The surface this nanobody covers is made of a helix rich in arginine, an acidic loop beside it, and the last few residues of the protein chain. It belongs to a peptidase C26 family protein from Actinomycetes. All the structures and outcomes here are computed predictions, with no binding experiment behind them.

The target sequence, which may be one domain of the protein: MNDERPVIAVTLDFSILPGFVHWKDMFRGLVAADAVPLAIDCGRPRTDLEHLLSTVDGLLISGGSDVDPALYGGDTNDPLVTRINRDLDENELTALRIARTRGIPVLAICRGAQLTNVALGGTLYADLARDRQGETRHSRSEKALARALHLVTIEAGTLLAKWMGVDGTVAVNSQHHQGIRVLASSARAAAYTDDGLTEAFEIDDEDIVAVQWHPEVLWRTEAHAMQLLRGFANRCAQSALGV

The starting nanobody: QVQLQESGGGLVAAGGSLRLSCAASGNLSNIDRIGWYRQAPGKERELVASITSNGRTGYADSVKGRFTISRDNAKNTVYLAMASLKPEDTAVYYCAAVVARKNLDIPRRRGEPDYWGQGTQVTVSS

Predicted structure:
């Protein structure tokens, strides 16, 4: 079908790059999935995203800072919302719009899933522990991220299940304090915790999949994480040729 | 704003060759890719081959090694060279184009070409 590896643009914030090891694992995971990752620094003002994204085959919206509450009607003075970068928010919103207009697949991870939900009109819990009550903290050390921490149920018949090659109950890692509160009406929830927190969603006919966990850290040890990256990369290659 | 016109179809014996042409006209500045699709009687339309604006090509497994897609930018024409034809290749062949959209608020659905040609019949006799 497609004889060339897909080029996947990865949005990230170079201002926090030295302390965010997830991006090293992400790039290695995409290479292991037979893709060519292309880093795009979205942490500073850009006016060239349409040009940069005109020829890529897919978009990965990665983790990072908290999403600006102004974007979803949250409290802009919330003391638990930290490290807001409005340039990152603006650039990732623009990248998502370009990807949707081009019709290239999108995988959104952790912050990327939250940003994507907000872009589509949804909202977030600013802090799960404070705002949803009864939820344990999901933050763990970098070493603990390589291990599954809680269960999610992957809904059968979803694009997520197809890319992962499984449905039903799987164990995933977690490193986030925010979460999806109201899912955008255009999106379909694709994974839940047993207490009902949305942990993944999709827009099936646009090839958009968003996950709250970190497959880019788990792919060396968890088959479902490797397969999610591989399913995404394969979809990018097929989509580039009109499949 | 983009018009596509196929030509080159016809009747050919099994094992034979044909070359289809897709002439593009109108506003061509924003074409992202052009593809050849086919629809056999009683079957759904399927992608056969495609070529992107930067020259990447792809083929359905059923035609790989037998069909070649190419482009002549001077003539704004995309070709599908078909060799070693089989009766199973009998279908109406359509050219289709995907263009870059200027309005970022209009998302593209999966597998949705923007423009289609009228089709050209290929019949492979046994």
């Amino acid at each position: 079908m497609n004889d060339e590896r897909p080029v996947i643009a990865v949005t990230l914030d170079f201002s926090i790059l030295p302390g965010f090891v997830h991006w090293k694992d992400m790039f290695r995971g995409l290479v292991a999935a037979d893709a060519v990752p292309l880093a795009i620094d979205c942490g500073r003002p850009r006016t060239d995203l349409e040009h940069l994204l005109s020829t890529v085959d897919g978009l990965l919206i990665s983790g990072g800072s908290d999403v600006d509450p102004a974007l979803y009607g949250g409290d802009t003075n919330d003391p638990l919302v930290t490290r807001i970068n409005r340039d990152l928010d603006e650039n990732e919103l623009t990248a998502l719009r370009i990807a949707r207009t081009r019709g290239i697949p999108v995988l959104a991870i952790c912050r990327g899933a939250q940003l994507t939900n907000v872009a589509l009109g949804g909202t977030l819990y600013a802090d799960l522990a404070r705002d949803r009550q009864g939820e344990t903290r999901h933050s763990r050390s970098e070493k603990a991220l390589a291990r599954a921490l809680h269960l999610v149920t992957i809904e059968a018949g979803t694009l997520l299940a197809k890319w992962m090659g499984v449905d039903g109950t799987v164990a995933v890692n977690s490193q986030h304090h925010q979460g999806i509160r109201v899912l955008a009406s255009s999106a379909r929830a694709a994974a839940y915790t047993d207490d009902g927190l949305t942990e993944a969603f999709e827009i099936d006919d646009e090839d958009i999949v968003a996950v709250q966990w970190h497959p880019e850290v788990l792919w060396r040890t968890e088959a479902h994480a490797m397969q999610l990256l591989r399913g995404f990369a394969n979809r990018c290659a097929q989509s580039a040729l009109g499949v | 704003q983009v018009q596509l016109q196929e030509s080159g179809g016809g009747l050919v014996a099994a094992g034979g060759s044909l070359r289809l042409s897709c002439a593009a006209s109108g506003n061509l500045s924003n074409i992202d890719r052009i593809g050849w699709y086919r629809q056999a009687p009683g079957k759904e339309r399927e992608l056969v081959a495609s070529i992107t604006s930067n020259g990447r090509t792809g083929y359905a497994d059923s035609v790989k090694g037998r069909f070649t897609i190419s482009r002549d930018n001077a003539k704004n024409t995309v070709y599908l060279a078909m060799a070693s034809l089989k009766p199973e290749d009998t279908a109406v062949y359509y050219c289709a184009a995907v263009v870059a959209r200027k309005n970022l608020d209009i998302p593209r659905r999966r597998g949705e070409p923007d423009y289609w040609g009228q089709g050209t019949q290929v019949t492979v006799s046994s």

In the starting model, the binder's third complementarity-determining region (CDR3) runs along the target helix from Arg97 to Arg102 and reaches the acidic stretch from Asp204 to Asp207. CDR1, CDR2 and the framework meet the target's tail, Leu241 to Val243. Each trial mutates the working design, meaning the best one so far, and is compared with it.

What does Ser50→Met do in CDR2? The serine hydrogen-bonds to the backbone of target Leu241. The mutant is far inferior by the score and has no reliable predicted pose. Methionine lacks the hydroxyl and is much longer, so it probably gives up the bond while crowding the target's tail.

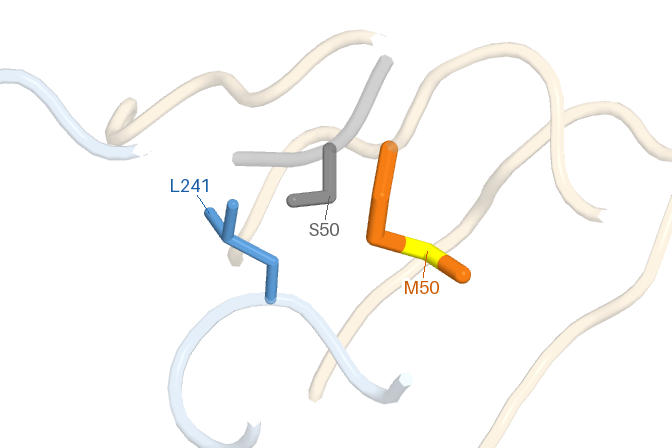
Ser50→Met beside target Leu241, with the old side chain in gray, the new one in orange and the target in blue. Only one of the repeated predictions is pictured each time, with dashes for its possible hydrogen bonds; a bond that most other predictions lack is treated as absent in the text.

How does Arg108→Gln fare in CDR3? The arginine rests against target Arg102 and Gly103, and its backbone hydrogen-bonds to that of target Arg100. By the score, glutamine is far inferior, and the binder cannot be placed with confidence. Glutamine could make the same backbone bond, which suggests that arginine's reach or charge matters.

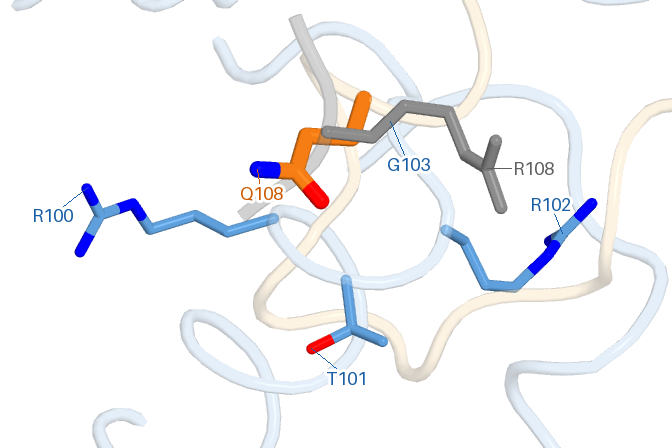
Arg108→Gln laid onto the earlier pose, with target Arg100, Thr101, Arg102 and Gly103.

What about Arg108→Ser? This puts a small polar residue in place of the arginine lying against target Arg102 and Gly103. The result is far inferior by the score. No dependable pose emerges, and serine is plausibly too short to cover the end of the helix.

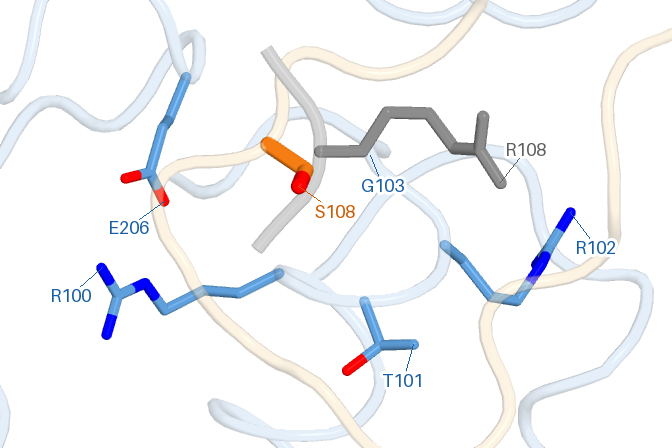
Arg108→Ser laid onto the earlier pose, with target Arg100 to Gly103 and Glu206.

And Arg108→Tyr? An aromatic ring now replaces the same arginine at the end of the target helix. It proves far inferior by the score, with its placement uncertain. Bulk alone seems insufficient: all three replacements lack the long, flexible, positively charged side chain.

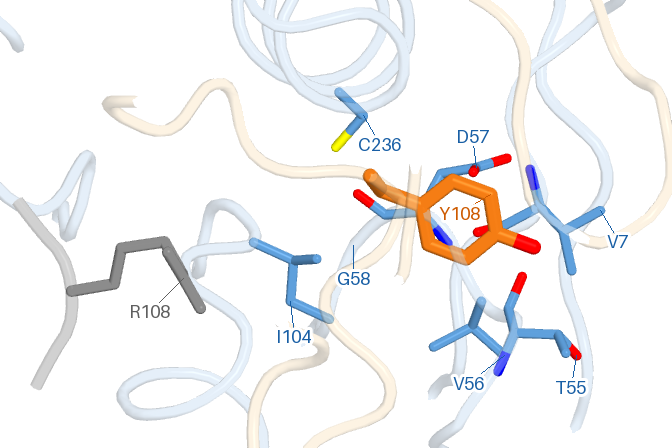
Arg108→Tyr laid onto the earlier pose, with target residues including Val7, Asp57, Ile104 and Cys236.

What happens with Asp32→Leu in CDR1? The aspartate only grazes target Arg102. Leucine is superior by the score and enters the working design. It sits against Arg102, probably using the nonpolar stem that an arginine offers below its charged tip.

Contacts also shift elsewhere. Binder Arg101 gains a salt bridge to target Glu206 and a backbone hydrogen bond to Thr101, though it nears the like charge of target Arg100. Binder Arg33, Leu47 and Arg56 lose their packing against target Leu241, Val243 and Glu4, respectively.

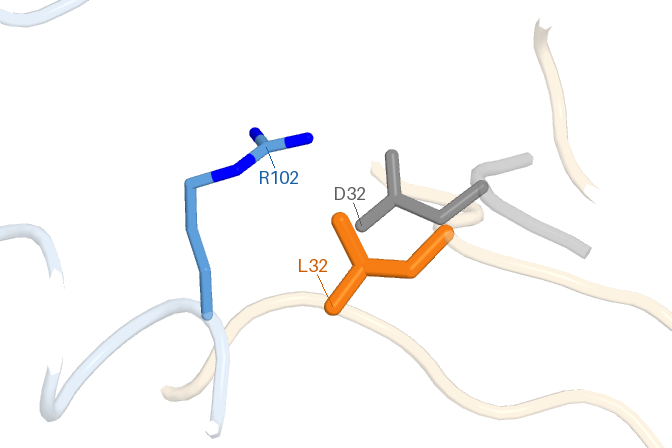
Asp32→Leu beside target Arg102.

Where does Ile106→Thr lead? This CDR3 isoleucine has no consistent contact with the target. The score rates threonine superior, so it is carried forward with Leu32. It just brushes target Thr101, while the three packing contacts lost in the previous trial return and binder Arg101 gives up its new interactions. So light a touch hardly explains the gain, which may come from how the loop sits.

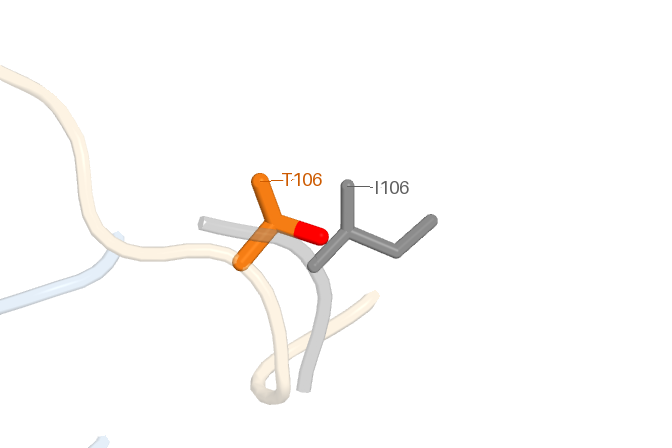
Ile106→Thr, with the old binder laid onto the new pose and no target residue close enough to draw.

What comes of Arg110→Lys, which keeps the positive charge? This CDR3 arginine hydrogen-bonds to the backbones of target Asp204 and Asp205 and forms a salt bridge with Asp207, close to the target's own Arg235. Lysine is far inferior by the score.

Yet it keeps those bonds, adds a salt bridge to Asp204 and no longer sits close to Arg235. Elsewhere, only the packing of binder Arg56 against target Glu4 disappears. The contacts do not explain so large a drop, though arginine's broad, flat tip may suit this acidic patch better.

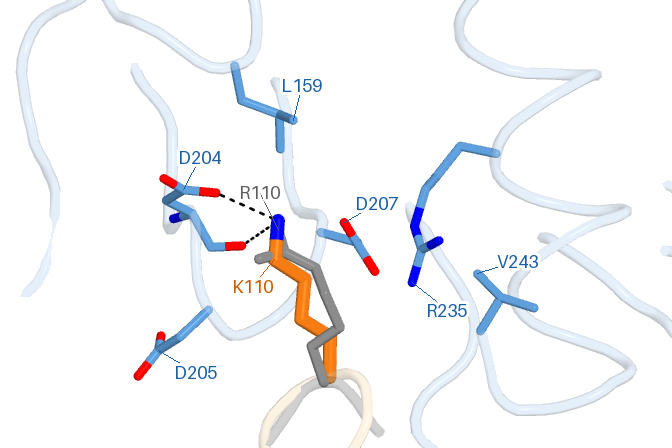
Arg110→Lys among target residues including Asp204, Asp205, Asp207 and Arg235.

How does CDR3 respond to Pro107→Glu? The proline lies against target Arg100. This variant comes out far inferior by the score and yields no trustworthy pose. Glutamate could in principle pair with that arginine, but proline's ring restricts the backbone and may hold the loop in shape.

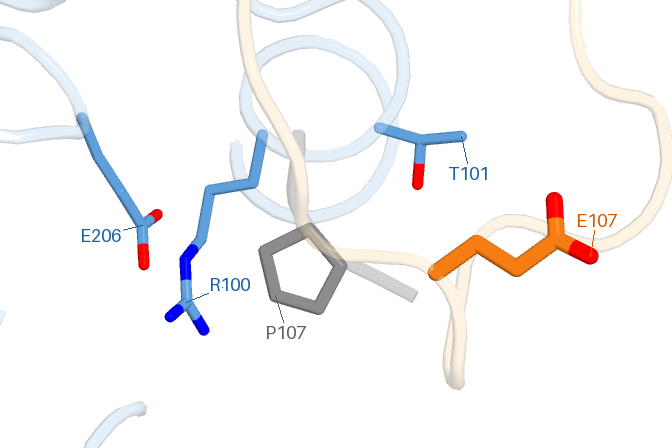
Pro107→Glu laid onto the earlier pose, with target Arg100, Thr101 and Glu206.

What does Gly58→Leu bring to CDR2? The glycine makes only glancing contact with target Leu241. By the score, the mutant is far inferior to the working design. Its binding position is unresolved, and a likely reason is that there is little room for a side chain so near the tail.

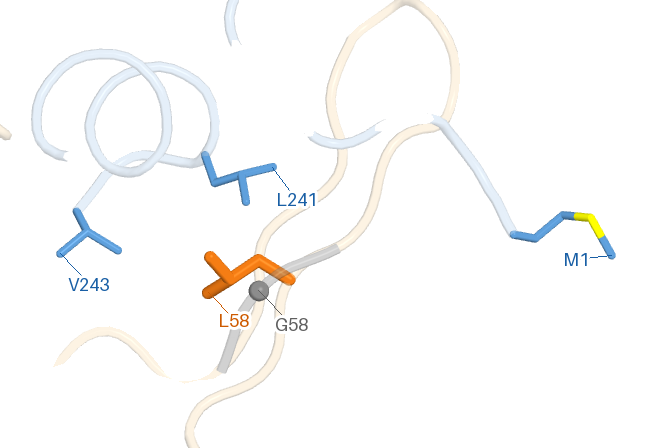
Gly58→Leu with target Met1, Leu241 and Val243.

What is the effect of Asp105→Tyr? This CDR3 aspartate skims target Thr101. Tyrosine is far inferior by the score, and the model settles on no clear complex. The aspartate's slight contact does not account for that, although its charge might help organize an arginine-rich loop.

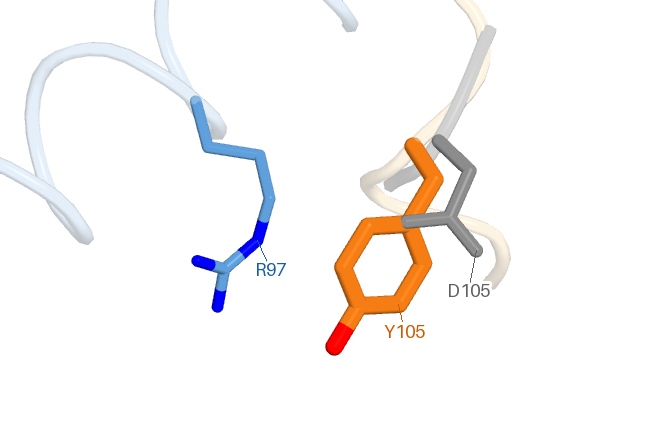
Asp105→Tyr near target Arg97.

How does Pro107→Ser compare? A small, neutral residue takes over from the proline resting on target Arg100. The score puts it far inferior, and the pose is again uncertain. Since serine and glutamate both fare poorly, losing the proline ring is a likelier cause than adding a charge.

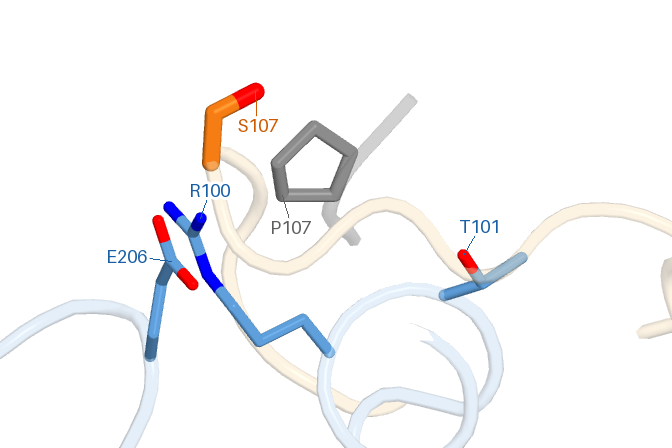
Pro107→Ser laid onto the earlier pose, with target Arg100, Thr101 and Glu206.

What follows from Arg56→Asn in CDR2? In the working design, this arginine leans on target Glu4 and forms salt bridges with both Glu4 and Asp57. The mutation leaves the design far inferior by the score, without a reliable pose. Short, neutral asparagine cannot form salt bridges, so the binder presumably loses an anchor outside CDR3.

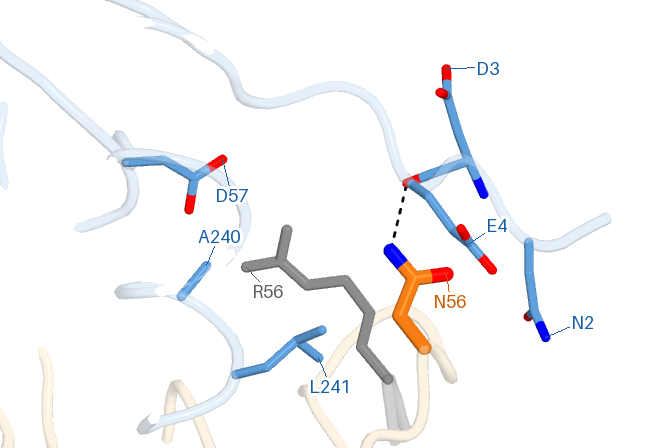
Arg56→Asn with target residues including Asp3, Glu4, Asp57 and Leu241.

What about Asp105→Trp? The largest side chain replaces the aspartate that lightly touches target Thr101. Tryptophan is far inferior by the score and gives no convincing placement. As with tyrosine, the cause could be added bulk or lost charge, and these trials cannot separate the two.

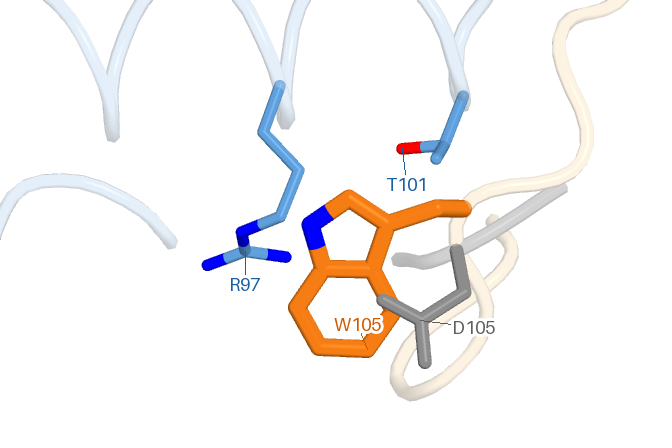
Asp105→Trp near target Arg97 and Thr101.

What does Pro113→Val change? This proline, late in CDR3, makes no lasting contact with the target. Valine is superior by the score and joins the working design. It has no lasting contact either, while binder Arg33 loses its packing against target Leu241 and binder Arg108 loses a hydrogen bond to the backbone of target Arg102. The contacts leave the gain unexplained, but a less constrained loop base is one possibility.

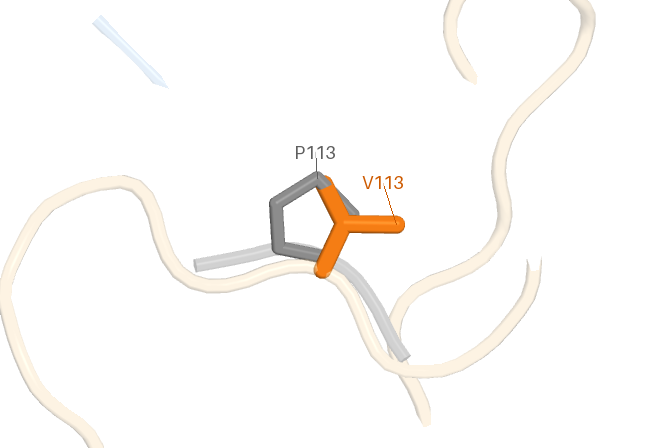
Pro113→Val, with no target residue close enough to draw.

How does Arg109→Tyr turn out? This CDR3 arginine forms a salt bridge with target Asp205. The two designs are about level by the score, so the working design keeps arginine. Tyrosine lies against target Asp205 and Glu206, while binder Leu32 loses its packing against target Arg102 and binder Arg108 loses a hydrogen bond to the backbone of target Thr101. The ring's new contacts may roughly repay these losses and the missing salt bridge.

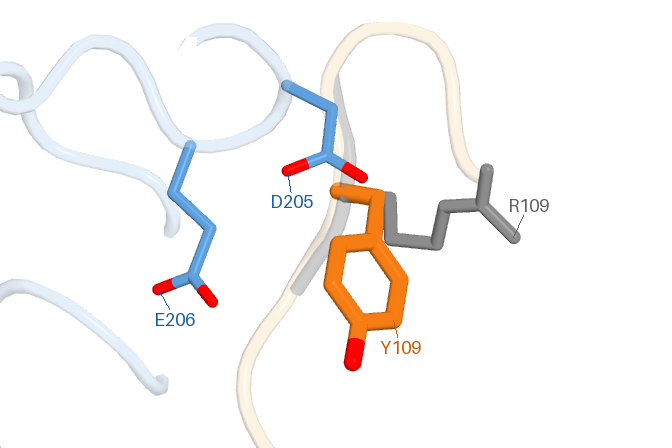
Arg109→Tyr beside target Asp205 and Glu206.

The best design overall is Asp32→Leu + Ile106→Thr + Pro113→Val. It is far superior to the start by the score, and its interface is predicted with confidence.

Its sequence: QVQLQESGGGLVAAGGSLRLSCAASGNLSNILRIGWYRQAPGKERELVASITSNGRTGYADSVKGRFTISRDNAKNTVYLAMASLKPEDTAVYYCAAVVARKNLDTPRRRGEVDYWGQGTQVTVSS

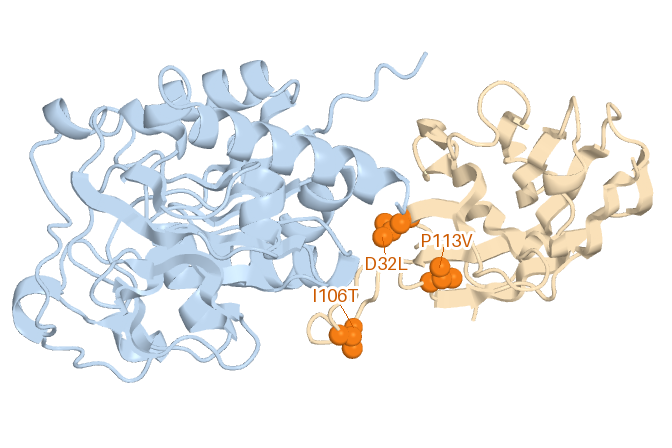
The final complex, with the target in pale blue, the binder in pale orange and the side chains that differ from the start as orange spheres.

Against this target, the predictions favor a CDR3 that spans the helix and the acidic loop. On the binder, that means proline at 107 against target Arg100, arginine at 108 over the helix end, and arginine at 110 among the target's aspartates, where even lysine is a poor substitute. Binder position 109 accepts either arginine or tyrosine. Binder Leu104 on the helix and Leu47 on the tail supply nonpolar contacts, though neither is tested by mutation.

In CDR2, the predictions favor a small hydrogen-bonding serine at 50, glycine at 58, and arginine at 56 to reach target Asp57. They argue against added bulk at binder positions 50 and 58, and against aromatic rings in place of binder Asp105. The modelled gains come from binder positions that start with little or no contact: leucine at 32 against target Arg102, threonine at 106 and valine at 113. Such positions are worth exploring, but as Gly58 and Asp105 show, a residue can scarcely touch the target and still be costly to replace.